Designing an antibody against Ferrimonas TusB

The target is the sulfurtransferase complex subunit TusB from Ferrimonas: MSSLASLPTLHTLSQICANPDALMQQLRYRNNGDPVLLLQDAVLMAQQPRFSDSLNQLQLYILNDDLVARGVTIAPNVNATIIDYSQFVQLTLNTQQQVAW

The starting antibody Fv, with its heavy (H:) and light (L:) chains each numbered sequentially and target residues left unprefixed, is: VH: QVQLVESGPGLVQPSQSLSITCTVSGFSITNYSFHWVRQSPGKGLEWLGVILLYGKTDYNAAFISRLSITKDNSKSQVFFKMNSLQPNDTAVYYCDRADRVFEYFDYWGQGTLVTVSA VL: DVLMTQSPLSLPVSLGDQASISCRSSQTLLDKRGQNELEWYLQKPGQSPKLLIYKASIRAYGVPDRFSGSGSGTDFTLKISRVEAEDLGVYYCFQNLHSPPTFGGGTKLEIK

Co-folded model of the target and the binder:
């Protein structure tokens, strides 16, 4: 099977960004296709419609435990893969490096 | 909502070309690879090829001589073309989005039936 | 090509039964990192296939825990602990470690 030149980098966010432009600025070093994982308070962005278009530009993963802990319902038009801790481990095993922002 | 919709001709005459358009919505096409899979009674599910997020393609060797996959990022469309169809090419054709990291097919289109007349 | 052989081809069950579906590959699906690159998909009547299990044993999000995958190398099993009506359809195993990616022939789970 053909693959990318190298394994992607996993980018994690644990805090809400001030606005969608700030979100994209935080992630400016990602390559196309790099997974982005929302953790902790960052998951709150997924319920806010003002972030939906920016989030949909990403290959987005969201930790279910952090959604549940905060009572978050993801906005209907947000494309995200909801994952548990076991799948989080699989993200780290299938990425070249992990960068927290 | 993530959506993949195949649009194809339905009926194709023998030896003609098949063109199918997969129109996607709800996500950025540039972050994903797209695979084409067909399903027929005689051969079940068969993988045909992939276009990677950068535009590179890889084809099943059995189809490489007559298959071309392209895309237009600005239109959010993936295009499938297969030449020289025969009756045993009758199948439901799917476009599938692949997860970048886990590589499983997380969204399938509804499929489009293509019938090649005998 | 890697041959994916499923058994049985048809599996009649009563609701509430345990079901067990086998998939054997002609080459090992264990990759260099020790991960088994085997997926299970369910195609319900009139629908496209949908992911159940990946990496041989990891349930996709939202898949009930009555589904479990096991096995390594060339021999894999999907189990359903208590079959429900919504579980009926055709189950396919799939590999994408070796080119070309290949599917098993399917196992139809149906009511006796």
């Amino acid at each position: 099977m053909s693959s990318l030149a190298s394994l992607p980098t996993l980018h994690t966010l644990s805090q809400i960004c001030a606005n969608p432009d700030a979100l994209m600025q935080q992630l400016r070093y990602r390559n196309n296709g790099d997974p982005v994982l929302l953790l902790q308070d960052a998951v709150l962005m997924a319920q806010q419609p003002r972030f939906s278009d920016s989030l949909n530009q990403l290959q987005l993963y969201i930790l279910n435990d952090d959604l549940v802990a905060r009572g978050v319902t993801i906005a209907p038009n947000v494309n995200a893969t909801i994952i548990d801790y076991s799948q989080f481990v699989q993200l780290t095993l299938n990425t070249q490096q992990q960068v927290a922002w | 909502q993530v959506q993949l919709v195949e649009s194809g001709p339905g009926l194709v005459q023998p030896s003609q070309s098949l063109s199918i358009t997969c129109t996607v919505s709800g996500f950025s096409i540039t972050n994903y690879s797209f695979h084409w899979v067909r399903q027929s009674p005689g051969k079940g599910l068969e993988w045909l090829g992939v276009i990677l997020l950068y535009g590179k393609t890889d084809y099943n060797a059995a189809f490489i001589s007559r298959l071309s996959i392209t895309k237009d990022n600005s239109k959010s469309q993936v295009f499938f073309k297969m030449n020289s169809l025969q009756p045993n090419d009758t199948a439901v054709y799917y476009c599938d989005r692949a997860d970048r990291v886990f590589e499983y097919f997380d969204y399938w289109g509804q499929g489009t039936l293509v019938t090649v007349s005998a | 090509d890697v041959l994916m052989t499923q058994s049985p081809l048809s599996l009649p069950v009563s609701l509430g039964d345990q079901a067990s579906i086998s998939c054997r590959s002609s080459q090992t699906l264990l990759d260099k990192r020790g991960q088994n690159e085997l997926e299970w998909y369910l195609q319900k009547p009139g629908q496209s296939p949908k992911l159940l299990i990946y990496k041989a044993s990891i349930r996709a999000y939202g898949v009930p825990d009555r589904f479990s995958g096991s096995g390594s190398g060339t021999d894999f099993t999907l189990k359903i602990s208590r079959v429900e009506a919504e579980d009926l359809g055709v189950y396919y195993c799939f590999q994408n470690l070796h080119s070309p990616p290949t599917f098993g022939g399917g196992t139809k789970l149906e009511i006796k």

All structures and outcomes here are plausible predictions from a structural model, and none has been checked by experiment.

1. Is a variant with H to Y at position H:35 and F to V at H:102 better, worse or the same as the starting design, our first baseline? H:H35 grazes M1, while H:F102 rests against Y61, Q90 and L91. Predicted binding is far worse. The model finds no reliable placement for the antibody. Valine may be too small to replace the ring, though the tyrosine could also contribute.

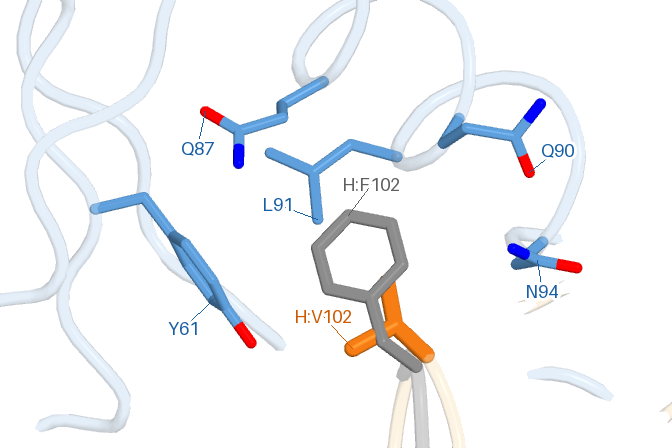
F to V at H:102 near Y61, Q90 and L91, with the old side chain gray, the new one orange and target residues blue. Only one of the repeated predictions is pictured each time, with dashes for its possible hydrogen bonds; the text counts only contacts that most of the models share.

2. Do K to R at H:56 and R to L at H:97 enhance affinity, reduce it or leave it alone? H:K56 has no lasting target contact, and H:R97 hydrogen-bonds to N79. They sharply reduce predicted affinity. Again the docking is uncertain. Leucine's side chain cannot hydrogen-bond, which makes H:97 the likelier culprit.

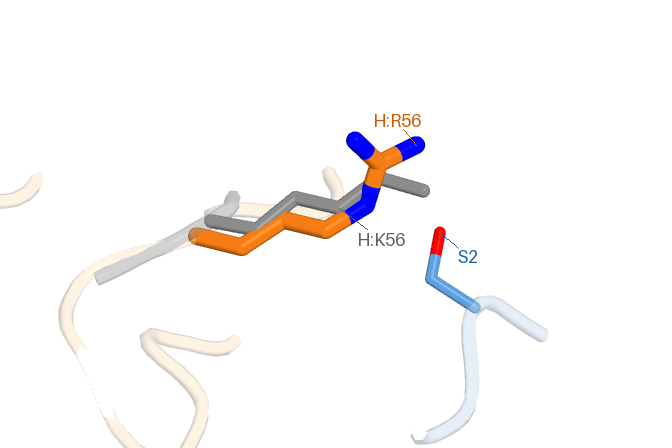
K to R at H:56 near S2, with the variant overlaid on the baseline's pose.

3. In which direction does I to F at L:58 push binding? The isoleucine leans on Q90. Upward, the model predicts. Phenylalanine covers S86 as well as Q90, and H:V101 gains contact with Y61. The broad ring probably lies across more of this helix surface than isoleucine can. The mutation joins the baseline.

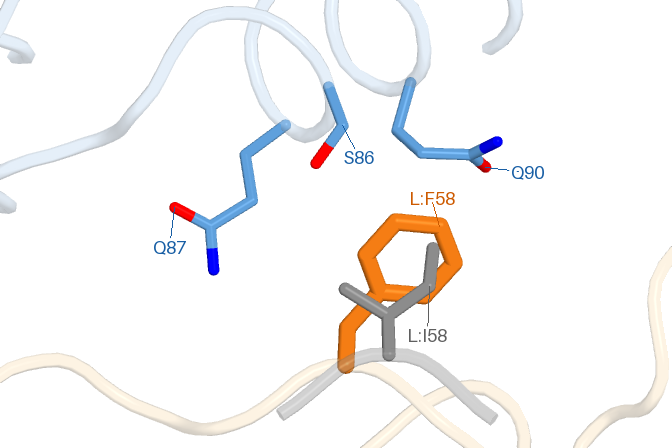
I to F at L:58, beside S86, Q87 and Q90.

4. What happens if we go with D to E at H:58 and F to I at H:102? H:D58 has no regular partner, whereas H:F102 sits against Y61, Q90 and L91. Modelled binding gets much weaker. Glutamate only skims M1, isoleucine holds nothing steadily, and neighboring loop residues lose packing against Q59 and Y61. As in round 1, a branched aliphatic side chain seems a poor substitute for the ring.

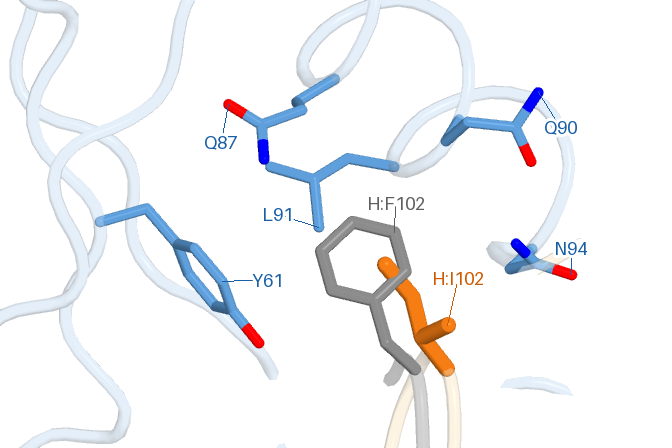
F to I at H:102, with Y61, Q90 and L91.

5. Do Y to L at H:32 and Y to S at L:61 leave the target more firmly bound? H:Y32 lies against Q59 and hydrogen-bonds to it and N79, while L:Y61 contacts I82. No, less firmly, according to the prediction. The replacements hardly reach Q59 and I82, and H:R97 loses its bond to N79. Either lost ring could account for the drop.

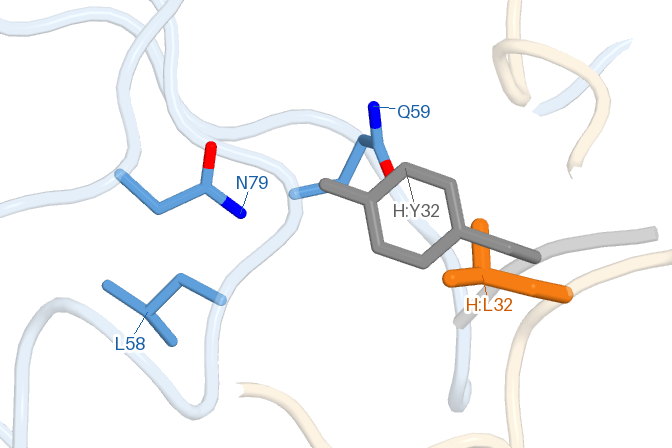
Y to L at H:32, near Q59 and N79.

6. Is Y to V at H:32 with N to D at L:96 better, worse or the same as the baseline? The tyrosine engages Q59 and N79, and the asparagine brushes M1. The prediction is worse. L:D96 nestles against M1 and hydrogen-bonds with the backbone of M1 and S2, but H:V32 scarcely meets Q59. New bonds to a probably flexible chain end apparently cannot repay the loss of tyrosine.

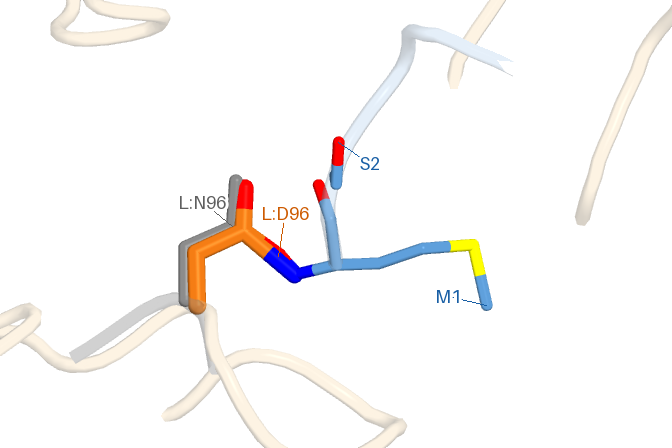
N to D at L:96, next to M1 and S2.

7. Would you class Y to D at H:54 plus N to I at L:96 as affinity-enhancing, affinity-reducing or neutral? H:Y54 hydrogen-bonds to the backbone of N32, and L:N96 grazes M1. Roughly neutral, as computed. The N32 bond goes, while L:I96 makes a backbone bond with M1, which also gains H:W47 and L:P101 as neighbors. These changes may cancel, or each may matter little. The baseline stands.

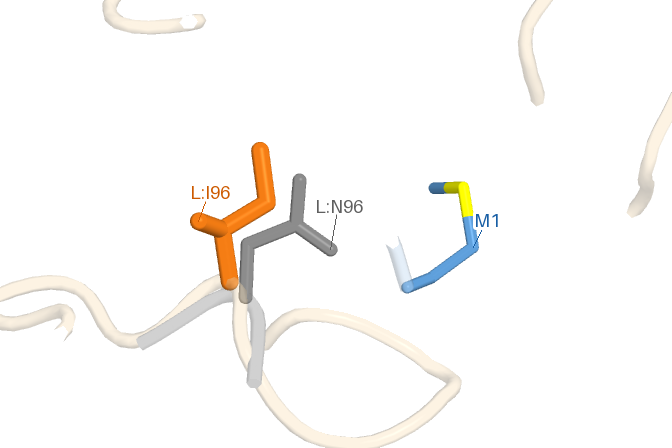
N to I at L:96, beside M1.

8. Which way do K to N at L:55 and F to N at L:58 move binding? The lysine lightly touches Q90 and N94, and the phenylalanine covers S86 and Q90. Predicted binding moves down. L:N55 only brushes Q90, and L:N58 trades the ring's packing for a hydrogen bond to Q90. Taken with round 3, this suggests that surface coverage is worth more here than an exposed polar bond.

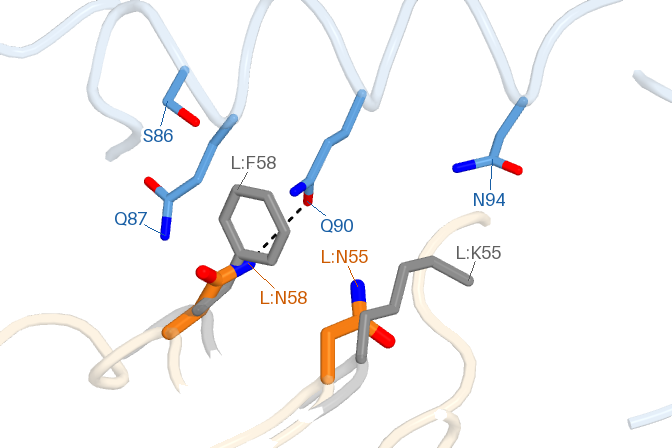
F to N at L:58 and K to N at L:55, facing S86, Q90 and N94.

9. What becomes of binding with Q to V at L:35 and K to R at L:55? L:Q35 hydrogen-bonds to N94, while L:K55 just reaches Q90 and N94. It is expected to weaken. Arginine bonds to both residues, but valine gives up the N94 bond and H:R100 loses its bond to the G33 backbone. The glutamine may matter, though both rounds that replace L:K55 also fall short.

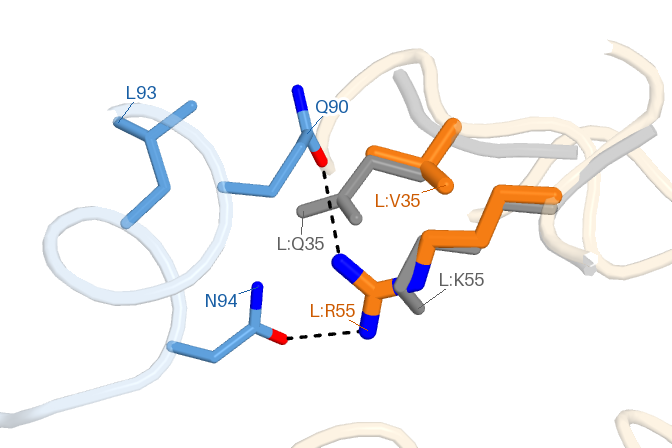
K to R at L:55 and Q to V at L:35, around Q90 and N94.

10. Is the target held more tightly after Y to D at H:32 and D to Y at H:58? H:Y32 bonds to Q59 and N79, and H:D58 has no consistent contact. No, far less tightly in the model. H:Y58 settles against M1, but H:D32 hardly touches Q59. Aspartate is probably too short to do the tyrosine's job, although changing H:58 may add to the damage.

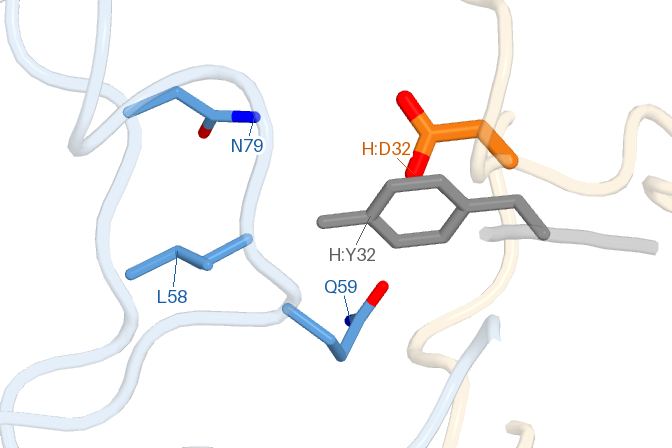
Y to D at H:32, near Q59 and N79.

11. Are D to L at H:99 and F to W at H:102 an improvement, a setback or a draw? H:D99 hydrogen-bonds to Q59 and Y61 and rests on Y61, while H:F102 contacts Y61, Q90 and L91. A predicted setback. Tryptophan keeps the ring's partners and adds I83 and Q87, but leucine merely leans on Q59, and H:R100 and H:V101 lose contacts. The missing polar bonds may be responsible, or the larger ring may displace the loop.

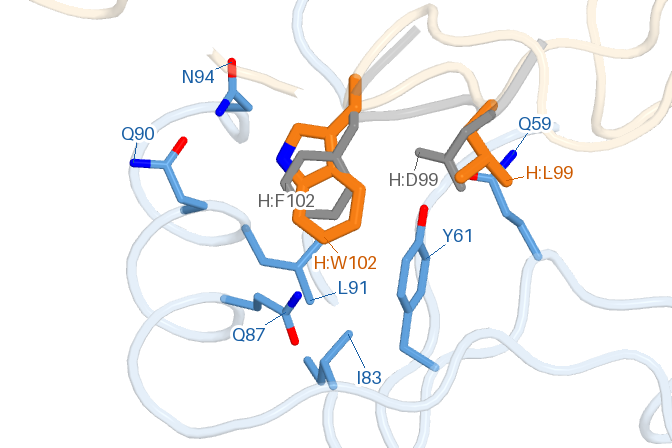
F to W at H:102 and D to L at H:99, among Q59, Y61, Q90 and L91.

12. Do R to F at L:33 and L to M at L:97 raise affinity, lower it or neither? L:R33 hydrogen-bonds to N94, and L:L97 skims M1. They lower computed affinity. Methionine still only skims M1, and phenylalanine finds no stable partner. As round 9 hints, N94 seems to favor long polar side chains, although the methionine cannot be cleared.

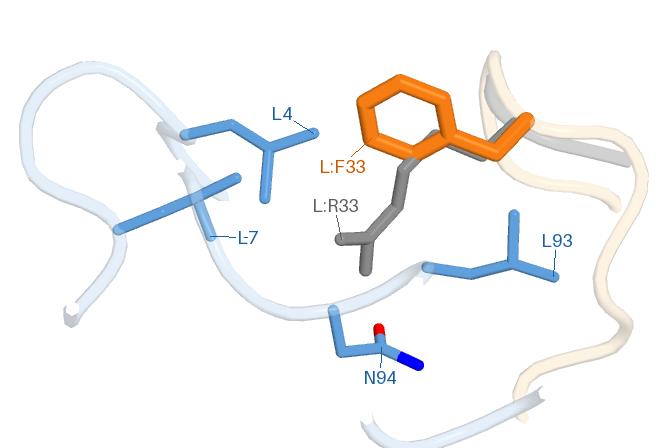
R to F at L:33, near L93 and N94.

13. Where do V to A at H:101 and Y to G at H:104 send binding? H:V101 fits against P35, Y61, L91 and N94, while H:Y104 brushes T81. Steeply downward, by prediction. Alanine offers just a backbone bond to N94, glycine makes no lasting contact, and H:Y32 and H:R97 both release N79. Alanine probably underfills this largely nonpolar patch, and glycine may loosen the loop.

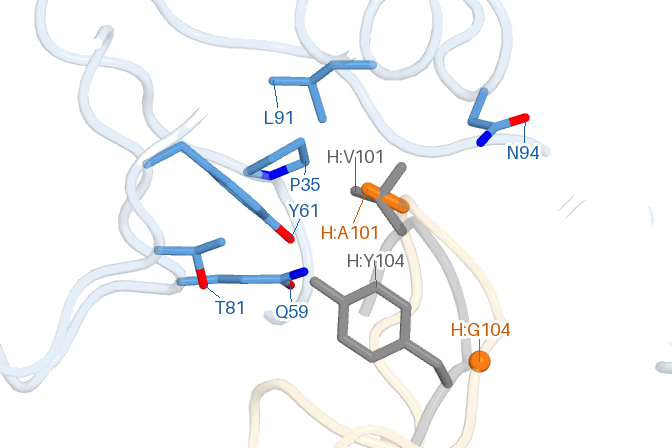
V to A at H:101 and Y to G at H:104, with P35, Y61, T81, L91 and N94.

14. What happens with Y to V at H:32 and L to M at L:97? The tyrosine holds Q59 and N79, and the leucine grazes M1. Predicted binding weakens. Valine is left at the fringe of Q59, and methionine has no steady partner. Every variant lacking H:Y32 has done worse, whatever its other mutation, which points to the tyrosine's size and hydroxyl group as useful.

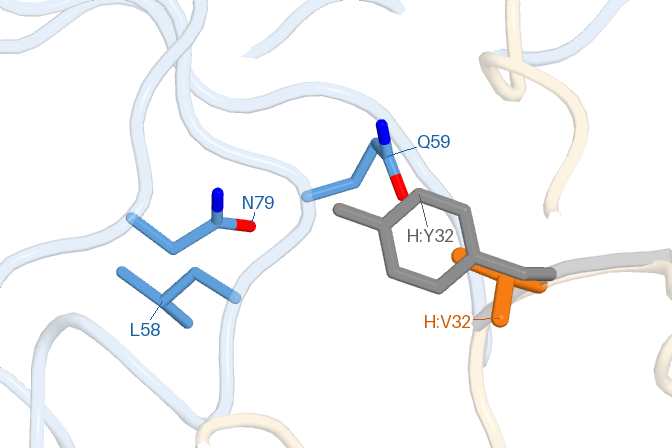
Y to V at H:32, beside L58, Q59 and N79.

15. Does N to L at L:96 give a firmer hold than the baseline? The asparagine makes only glancing contact with M1. No, the modelled hold is about as firm. Leucine touches M1 just as lightly, so this position appears to contribute little. The mutation is not kept.

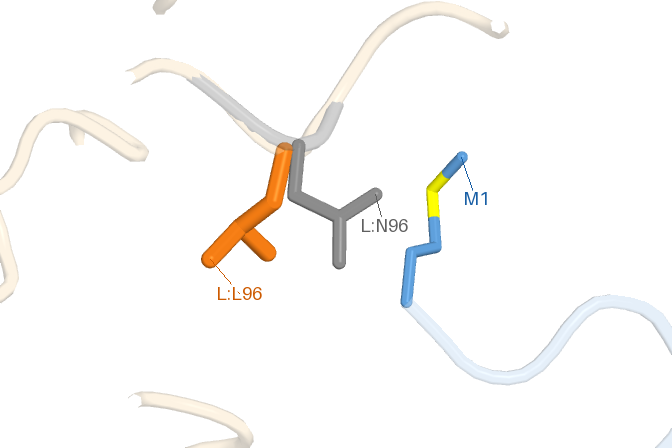
N to L at L:96, next to M1.

16. Is a variant with S to D at H:33 and A to L at L:60 better, worse or the same? Neither original residue touches the target consistently. It is predicted to be better. The new residues have no steady contacts either. Elsewhere, H:N31 gains a bond to R30 and H:L53 meets N32, while H:D99, H:R100 and H:V101 lose some contacts. These shifts do not clearly explain the gain or say which mutation earns it. Both enter the baseline.

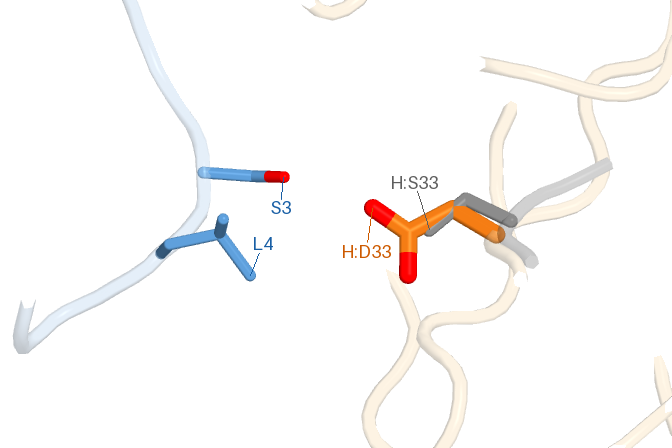
S to D at H:33, near S3 and L4.

17. Is R to T at H:100 affinity-enhancing, affinity-reducing or neutral? The arginine lies along L4, G33 and Q59, and its backbone bonds to Q59. Essentially neutral in the prediction. Threonine hydrogen-bonds to Q59 and the G33 backbone, plausibly making up for the lost packing. The baseline keeps its arginine.

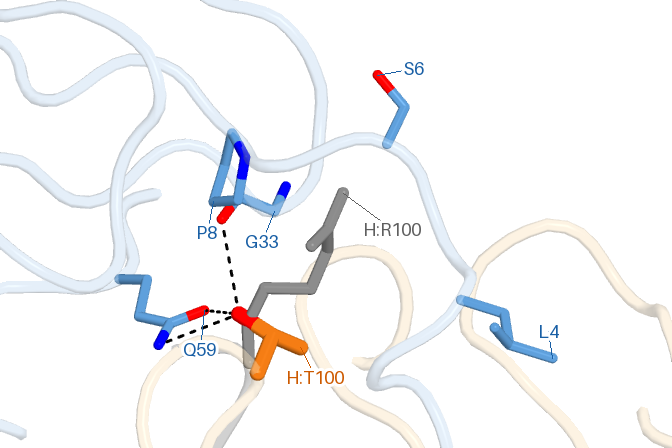
R to T at H:100, with L4, G33 and Q59.

18. In which direction does D to N at H:99, together with R to T at H:100, push binding? H:D99 bonds to Y61, and H:R100 contacts L4, G33 and Q59. Upward, says the model. Asparagine keeps the Y61 bond, while threonine bonds to Q59 and G33 and nestles against the latter. H:N31 gains a backbone bond to Q59, though H:Y32 lets go of N79. Since threonine alone is neutral, asparagine seems to matter, by itself or in partnership, perhaps because it bonds without burying a charge. Both mutations are kept.

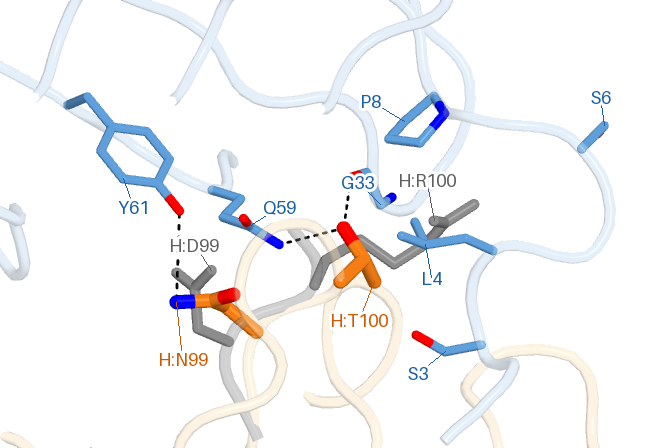
R to T at H:100 and D to N at H:99, facing G33, Q59 and Y61.

The best design overall carries the mutations from rounds 3, 16 and 18. Its modelled interface is confident, and it is predicted to bind far better than the start.

Its sequence is: VH: QVQLVESGPGLVQPSQSLSITCTVSGFSITNYDFHWVRQSPGKGLEWLGVILLYGKTDYNAAFISRLSITKDNSKSQVFFKMNSLQPNDTAVYYCDRANTVFEYFDYWGQGTLVTVSA VL: DVLMTQSPLSLPVSLGDQASISCRSSQTLLDKRGQNELEWYLQKPGQSPKLLIYKASFRLYGVPDRFSGSGSGTDFTLKISRVEAEDLGVYYCFQNLHSPPTFGGGTKLEIK

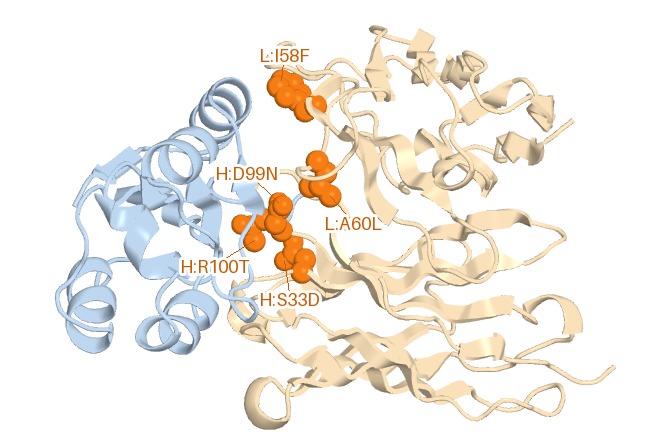
The final complex, with the target pale blue, the antibody pale orange and side chains that differ from the start as orange spheres.

So what does TusB want? The predictions favor nonpolar side chains on the patch around P35, Y61, Q90 and L91, with valine at H:101 and phenylalanine at H:102. They also favor phenylalanine at L:58 across S86 and Q90, the one gain traced to a single mutation, and tyrosine at H:32 against Q59.

Around that core, they favor hydrogen-bonding side chains: arginine at H:97 for N79, asparagine at H:99 for Y61 paired with threonine at H:100 for G33 and Q59, and L:R33 and L:Q35 for N94. Aspartate at H:33 and leucine at L:60 help as a pair, for unclear reasons.

The predictions argue against shrinking H:32, H:101, H:102 or L:58, and against making the partners of N79, Y61 and N94 nonpolar where they now hydrogen-bond, though most of that evidence comes from paired mutations. Extra contacts with M1 bring no predicted gain in any round.